Designing a minibinder against a DUF2622 domain-containing protein

An arginine on a helix overlooks the exposed edge of a beta sheet in this target, a DUF2622 domain-containing protein. The starting design, a 74-residue minibinder, pairs its fourth strand with that edge and lays a helix across the sheet. All structures and binding outcomes here are computer predictions, not measurements.

Target: MARFVTRIELHAASWDDYNDLHARMEAKGFLRTIESSSGDHYELPTATYYVESTLTTEQVAQHAREAANATGKTNSVITTEGSSYFYLNKA

Starting binder: HAEIYTENFTLDNGDEFEATIIQEDDGTITAAFVLRGFNFFMITDVPEEEFSEYFKEVVKDHLELAKKLFGDNQ

Backbone model:
Amino acid sequence: MARFVTRIELHAASWDDYNDLHARMEAKGFLRTIESSSGDHYELPTATYYVESTLTTEQVAQHAREAANATGKTNSVITTEGSSYFYLNKA
Amino acid sequence: HAEIYTENFTLDNGDEFEATIIQEDDGTITAAFVLRGFNFFMITDVPEEEFSEYFKEVVKDHLELAKKLFGDNQ
């Protein structure tokens, strides 16, 4: 299980476009909060999302790109995965 | 048709990394790389002539965000 942080920039976007994005990201399971090591929850900056998954960094970024594209806006997506998490192969 | 190549980048802070770049006919640019032990994947439709400067700035900012949120894992 790996941890991912994704940031999306919608180009030439309005507030309504970002609200649309947030709803689409939530529907795909992305969270707008992250849990610290102490168990506290923090609100991520605008258009920044957190998810835990067994997917690859590419796959997570592609899911986020699909949501961004669905708003109809051109966009940029970047996803980061921490190297300290172990991804187990299927048996 | 997509064009795939590797390119070396140097950030303002001196960090260096190699990225695999995929440039699609529709103007989409994809970059995959490892920096400071974090795996990154970026997709953008920023124009090709603006990509290099935009990319370096985004990577720098996103690396700092990742370090803040995950701690220094490298």

Each variant is built on and compared with the running best, initially the starting design. Edits are always to the binder, and carry forward only where stated.

Q: Binder G37, in a loop, grazes target S83, and F40, on the pairing strand, packs against target I78 and T80. What would you expect G37S/F40R to do to binding?

A: Probably weaken it greatly. No reliable complex is predicted. Arginine may suit this uncharged patch poorly, though losing the flexible glycine could also matter.

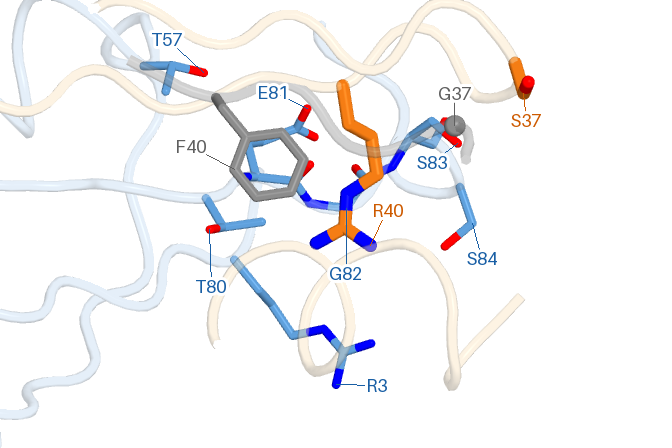
G37S/F40R laid onto the earlier pose near target T80 and S83, with old side chains gray, new ones orange and target residues blue. Throughout, dashed lines are the polar contacts of just the one model drawn; the description keeps to bonds found in a majority of the models.

Q: Binder F41 rests on T57, E58 and A61 of the target helix and pairs its backbone with T79. L69, on the binder helix, touches target V5, I34 and L44. Is F41N/L69F predicted to bind worse?

A: No, about equally. N41 keeps the same contacts, so a ring seems optional there. F69 retains I34 and L44 but loses V5.

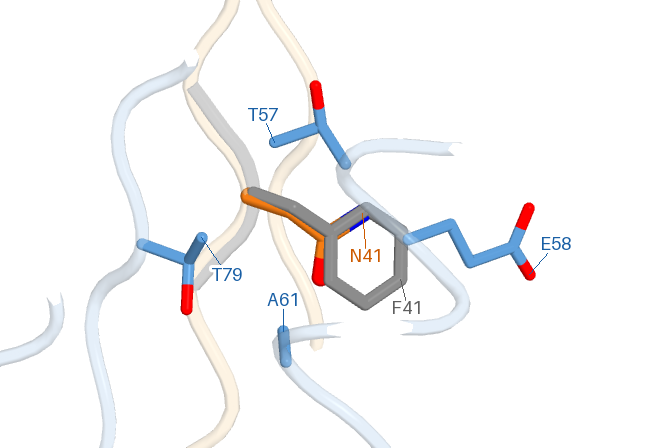
F41N beside target T57, E58, A61 and T79.

Q: Next to binder L69 and its greasy patch, F70 packs against target R3, V5 and G82. Tighter or looser predicted binding after L69R/F70E?

A: Much looser. Neither new residue holds a steady contact, the pose shifts, and binder H62 loses its hydrogen bond to the target V5 backbone. Charged side chains probably cannot replace this hydrophobic packing.

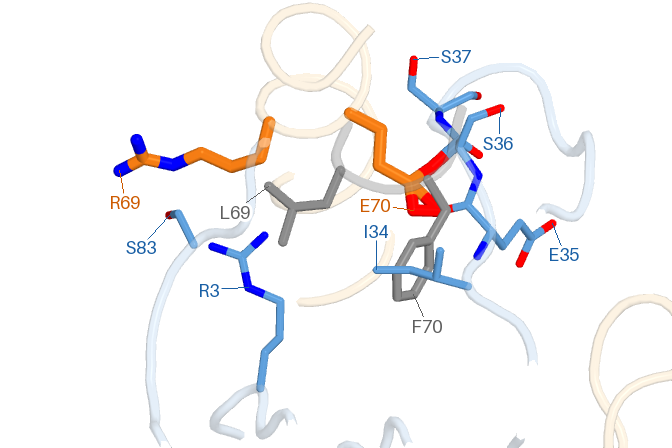
L69R/F70E near target R3 and I34, with the old binder laid onto the new pose.

Q: Binder T44 packs against and hydrogen-bonds to target S76, while F70 covers target R3, V5 and G82. Is predicted binding enhanced by T44Y/F70Y?

A: No, greatly diminished, with no dependable pose. Tyrosine may be too bulky for the threonine's place, or the added hydroxyl at 70 may be unwelcome.

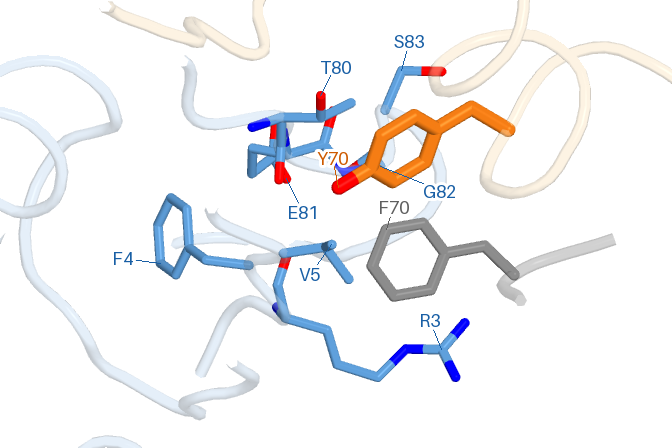
F70Y laid onto the earlier pose near target R3, V5 and G82.

Q: Binder F38 lies on target T80 and G82, and loop residue V46 brushes target H11 and S76. What should F38K/V46L do to binding?

A: Probably weaken it sharply, as no convincing complex emerges. A flat ring can cover the backbone at a glycine, which lysine would likely do poorly, though V46L may share the blame.

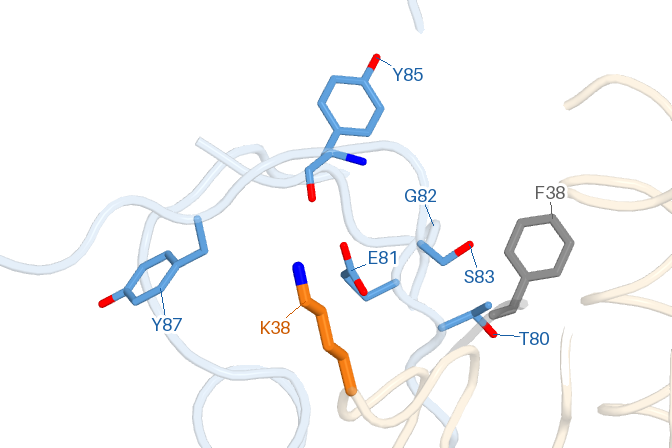
F38K laid onto the earlier pose near target T80 and G82.

Q: Binder I43 packs on target A61, Q62 and R65 and pairs with V77. Binder D45 forms a salt bridge with R65, the overlooking arginine, and hydrogen-bonds to target H11 and the N75 backbone. Is I43E/D45E expected to bind worse?

A: Yes, far worse, and its placement is uncertain. More acid near an arginine sounds attractive, but I43E gives up nonpolar packing and the longer E45 may overshoot its partners.

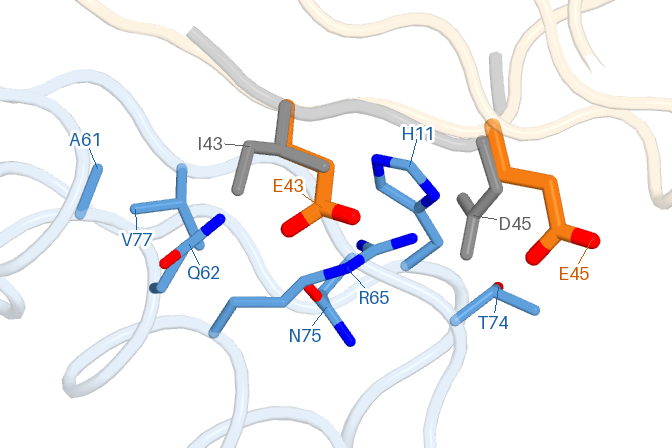
I43E/D45E laid onto the earlier pose near target A61, R65 and N75.

Q: Binder F41 leans on the target helix. Binder H62 packs on target V5 and I78 and hydrogen-bonds to T80 and the V5 backbone. Tighter or looser in the model after F41Y/H62Q?

A: Tighter, and this becomes the running best. Y41 keeps the old contacts. Binder Q62 preserves the hydrogen bonds and packs on I78 and T80, perhaps fitting more easily than a rigid ring. The gain comes although binder F40 loses target I78 and D45 loses target H11.

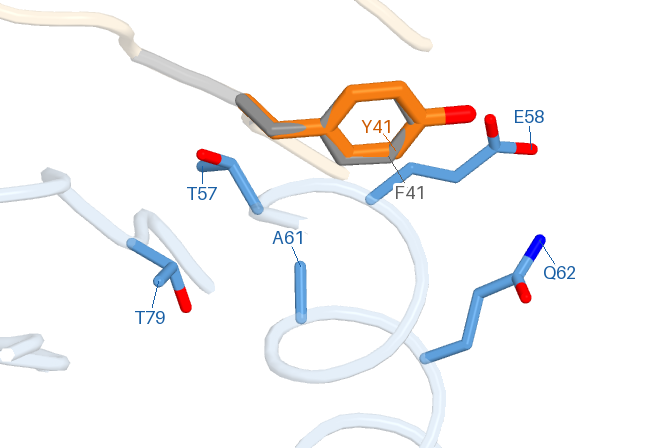
F41Y beside target T57, E58 and A61.

Q: Binder L65 touches target V5, and F70 now spans target R3, F4, V5, Y50 and G82. Does L65K/F70N enhance predicted binding?

A: No, it diminishes it. K65 hydrogen-bonds to target T48 but sits near the like charge of R7, while N70 moves to target Y85 and F86. Repulsion and lost cover over V5 are both plausible costs.

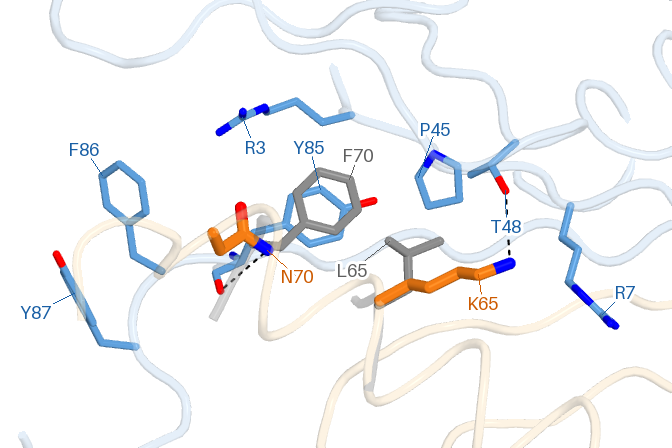
L65K/F70N near target R7, T48, Y85 and F86.

Q: Binder L69 and F70 meet over target V5, with L69 also reaching I34 and L44. What would you expect from L69E/F70Y?

A: Probably weaker binding. E69 leaves its patch for target L88, and Y70 touches only V5 and I34. The added polarity seems to disturb this hydrophobic corner.

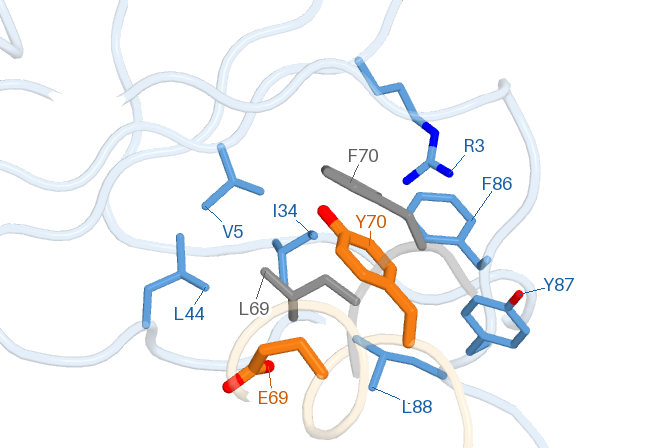
L69E/F70Y near target V5, I34 and L88, with the old binder laid onto the new pose.

Q: Binder I43 contacts target A61, Q62 and R65, while loop residue D72 has no lasting contact. Is I43V/D72N predicted to bind worse?

A: No, about equally. V43 keeps R65 and the backbone pairing with V77, which apparently suffice. N72 stays free.

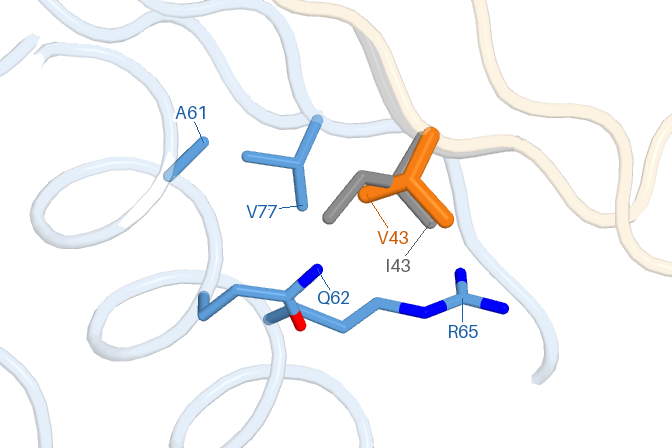
I43V near target A61, R65 and V77.

Q: Binder M42 packs on target I78, and V46 skims target H11 and S76. Tighter or looser predicted binding after M42K/V46I?

A: Far looser, with no trustworthy pose. Burying a charge against I78 is the likelier cause, although V46I is not tested alone.

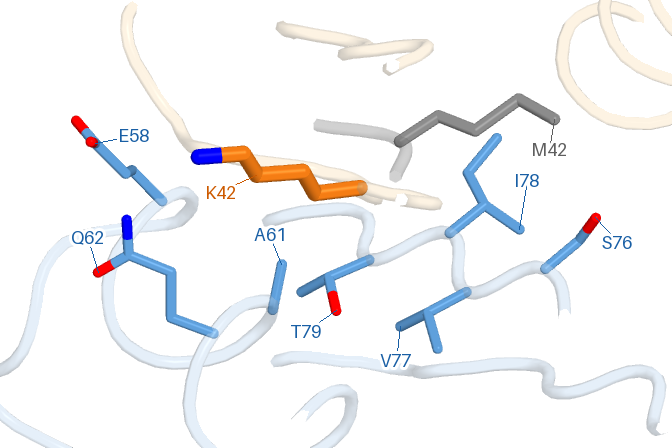
M42K laid onto the earlier pose near target I78.

Q: Binder L69 sits among target V5, I34 and L44, and loop residue G71 makes no stable contact. Is modelled binding enhanced by L69I/G71W?

A: No, essentially unaltered. I69 keeps the same partners, W71 finds none, and binder F70 loses target Y50. Position 69 seems to accept various hydrophobic shapes.

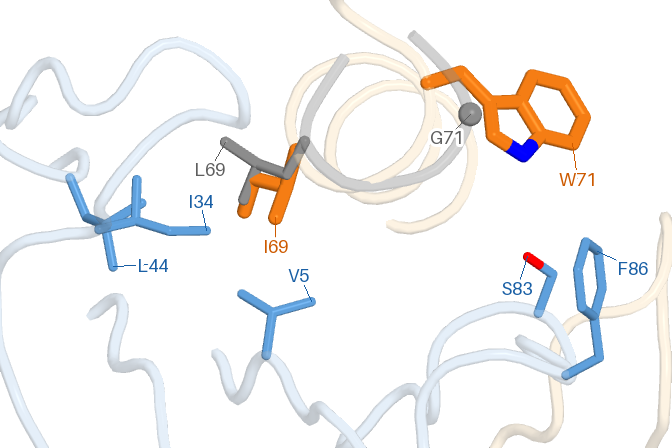
L69I/G71W with target V5, I34 and L44.

Q: Binder F40 now rests on target T80, and loop residue N73 has no steady partner. What is F40Q/N73V likely to do to binding?

A: Probably weaken it severely, since no reliable pose is found. With N73 making no contact, suspicion falls on the lost ring, even though its replacement is uncharged.

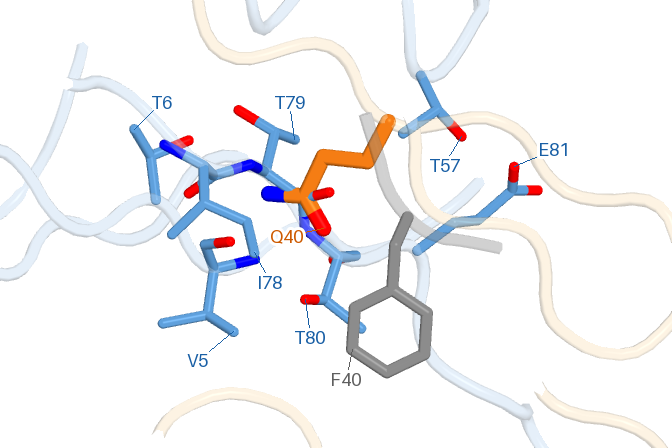
F40Q laid onto the earlier pose near target I78 and T80.

Q: With binder F40 on target T80 and D72 making no regular contact, is F40K/D72I expected to bind worse?

A: Yes, much worse, again without a credible complex. Different companion edits have now given the same result, suggesting that position 40 matters, perhaps for the binder's own core too.

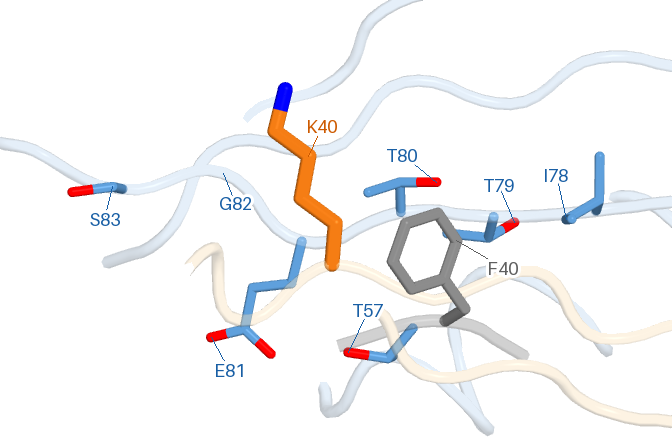
F40K laid onto the earlier pose near target I78 and T80.

Q: Binder T28, on the third strand, now only grazes target R65, and helix residue E48 has no steady contact. Tighter or looser in the model after T28V/E48D?

A: Neither, really. V28 also grazes R65 and D48 stays free, so the threonine hydroxyl appears dispensable.

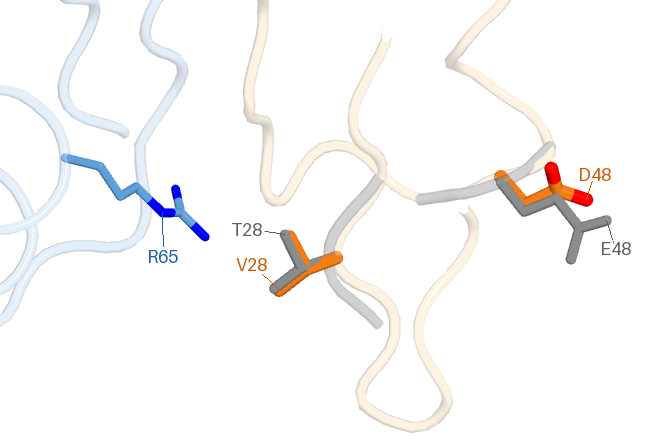
T28V/E48D with target R65.

Q: Binder Y41 lies against target T57, E58 and A61, while loop residue N13 has no lasting partner. Is predicted binding enhanced by N13D/Y41F?

A: No, essentially unaltered. F41 makes the same contacts and D13 makes none. Undoing the tyrosine costs little, which suggests that H62Q supplied the earlier gain.

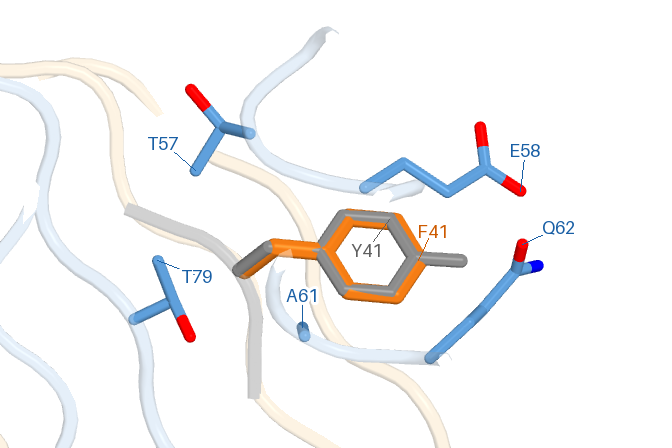
Y41F beside target T57, E58 and A61.

Q: Binder I43 packs on target A61, Q62 and R65, and D72 is unengaged. What would you expect I43L/D72N to do to binding?

A: Probably nothing. L43 keeps A61, R65 and the V77 pairing, and N72 stays unengaged. As with valine, being aliphatic seems to matter more than exact shape.

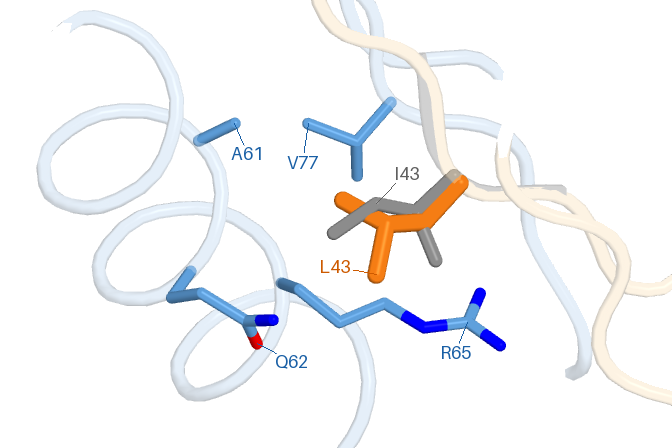
I43L near target A61, R65 and V77.

Q: Binder H1, at the chain's start, has no stable contact, and M42 touches target I78. Is H1G/M42F predicted to bind worse?

A: No, better, and it becomes the running best. F42 spreads across target S76, V77 and I78. Binder F40 regains I78 and Y54 packs on target E9, while I43 loses target Q62. G1 makes no contact, so fuller packing by the ring is the likely, though not isolated, cause.

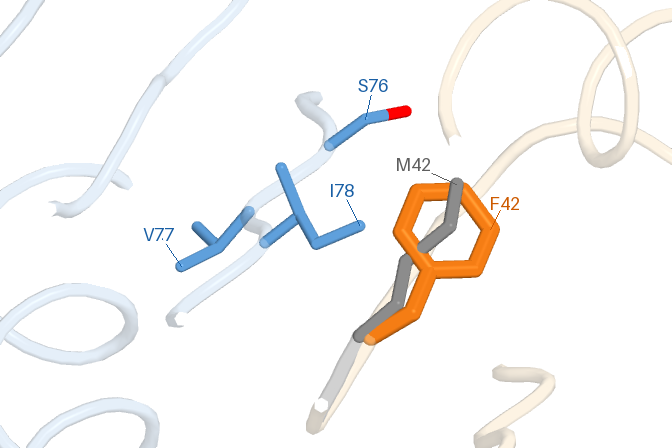
M42F against target S76, V77 and I78.

Q: Binder F40 covers target I78 and T80, and Y41 packs on the target helix, now hydrogen-bonding to E58. Tighter or looser predicted binding after F40W/Y41S?

A: Much looser, with no dependable pose. Tryptophan may be too large for position 40. Asparagine was tolerated at 41, but the smaller serine could still contribute.

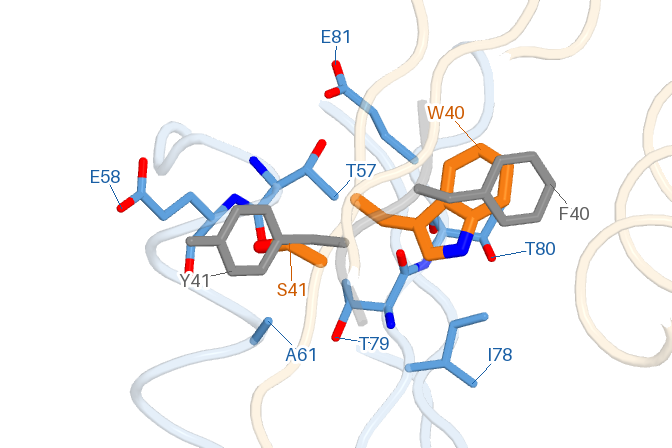
F40W/Y41S laid onto the earlier pose near target E58, I78 and T80.

The best design overall carries H1G/F41Y/M42F/H62Q. It is predicted to bind better than the start, with a confidently modelled interface.

Final binder: GAEIYTENFTLDNGDEFEATIIQEDDGTITAAFVLRGFNFYFITDVPEEEFSEYFKEVVKDQLELAKKLFGDNQ

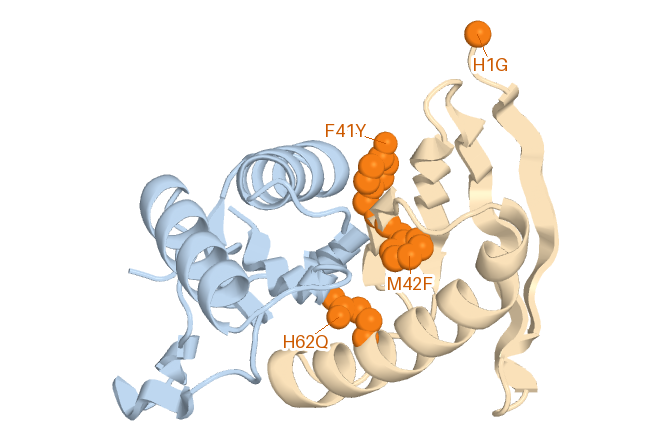
The final complex, with the target pale blue, the binder pale orange and side chains that differ from the start as orange spheres.

The predictions favor a binder whose residues 39 to 45 pair with the target edge from E81 to N75, with phenylalanines at 38, 40 and 42 covering the stretch from S76 to G82. Facing the target helix, binder position 41 accepts tyrosine, phenylalanine or asparagine, and 43 accepts isoleucine, valine or leucine. The model also favors keeping binder T44 beside target S76 and D45 against target R65.

On the binder helix, the predictions favor glutamine at 62, bridging target V5 and T80, with leucine at 65, a hydrophobic residue at 69 and phenylalanine at 70 around target V5. They argue against charge at these nonpolar contacts, any of the replacements tried for F40, and tyrosine at 44 or 70, though each of these was tried only alongside another edit.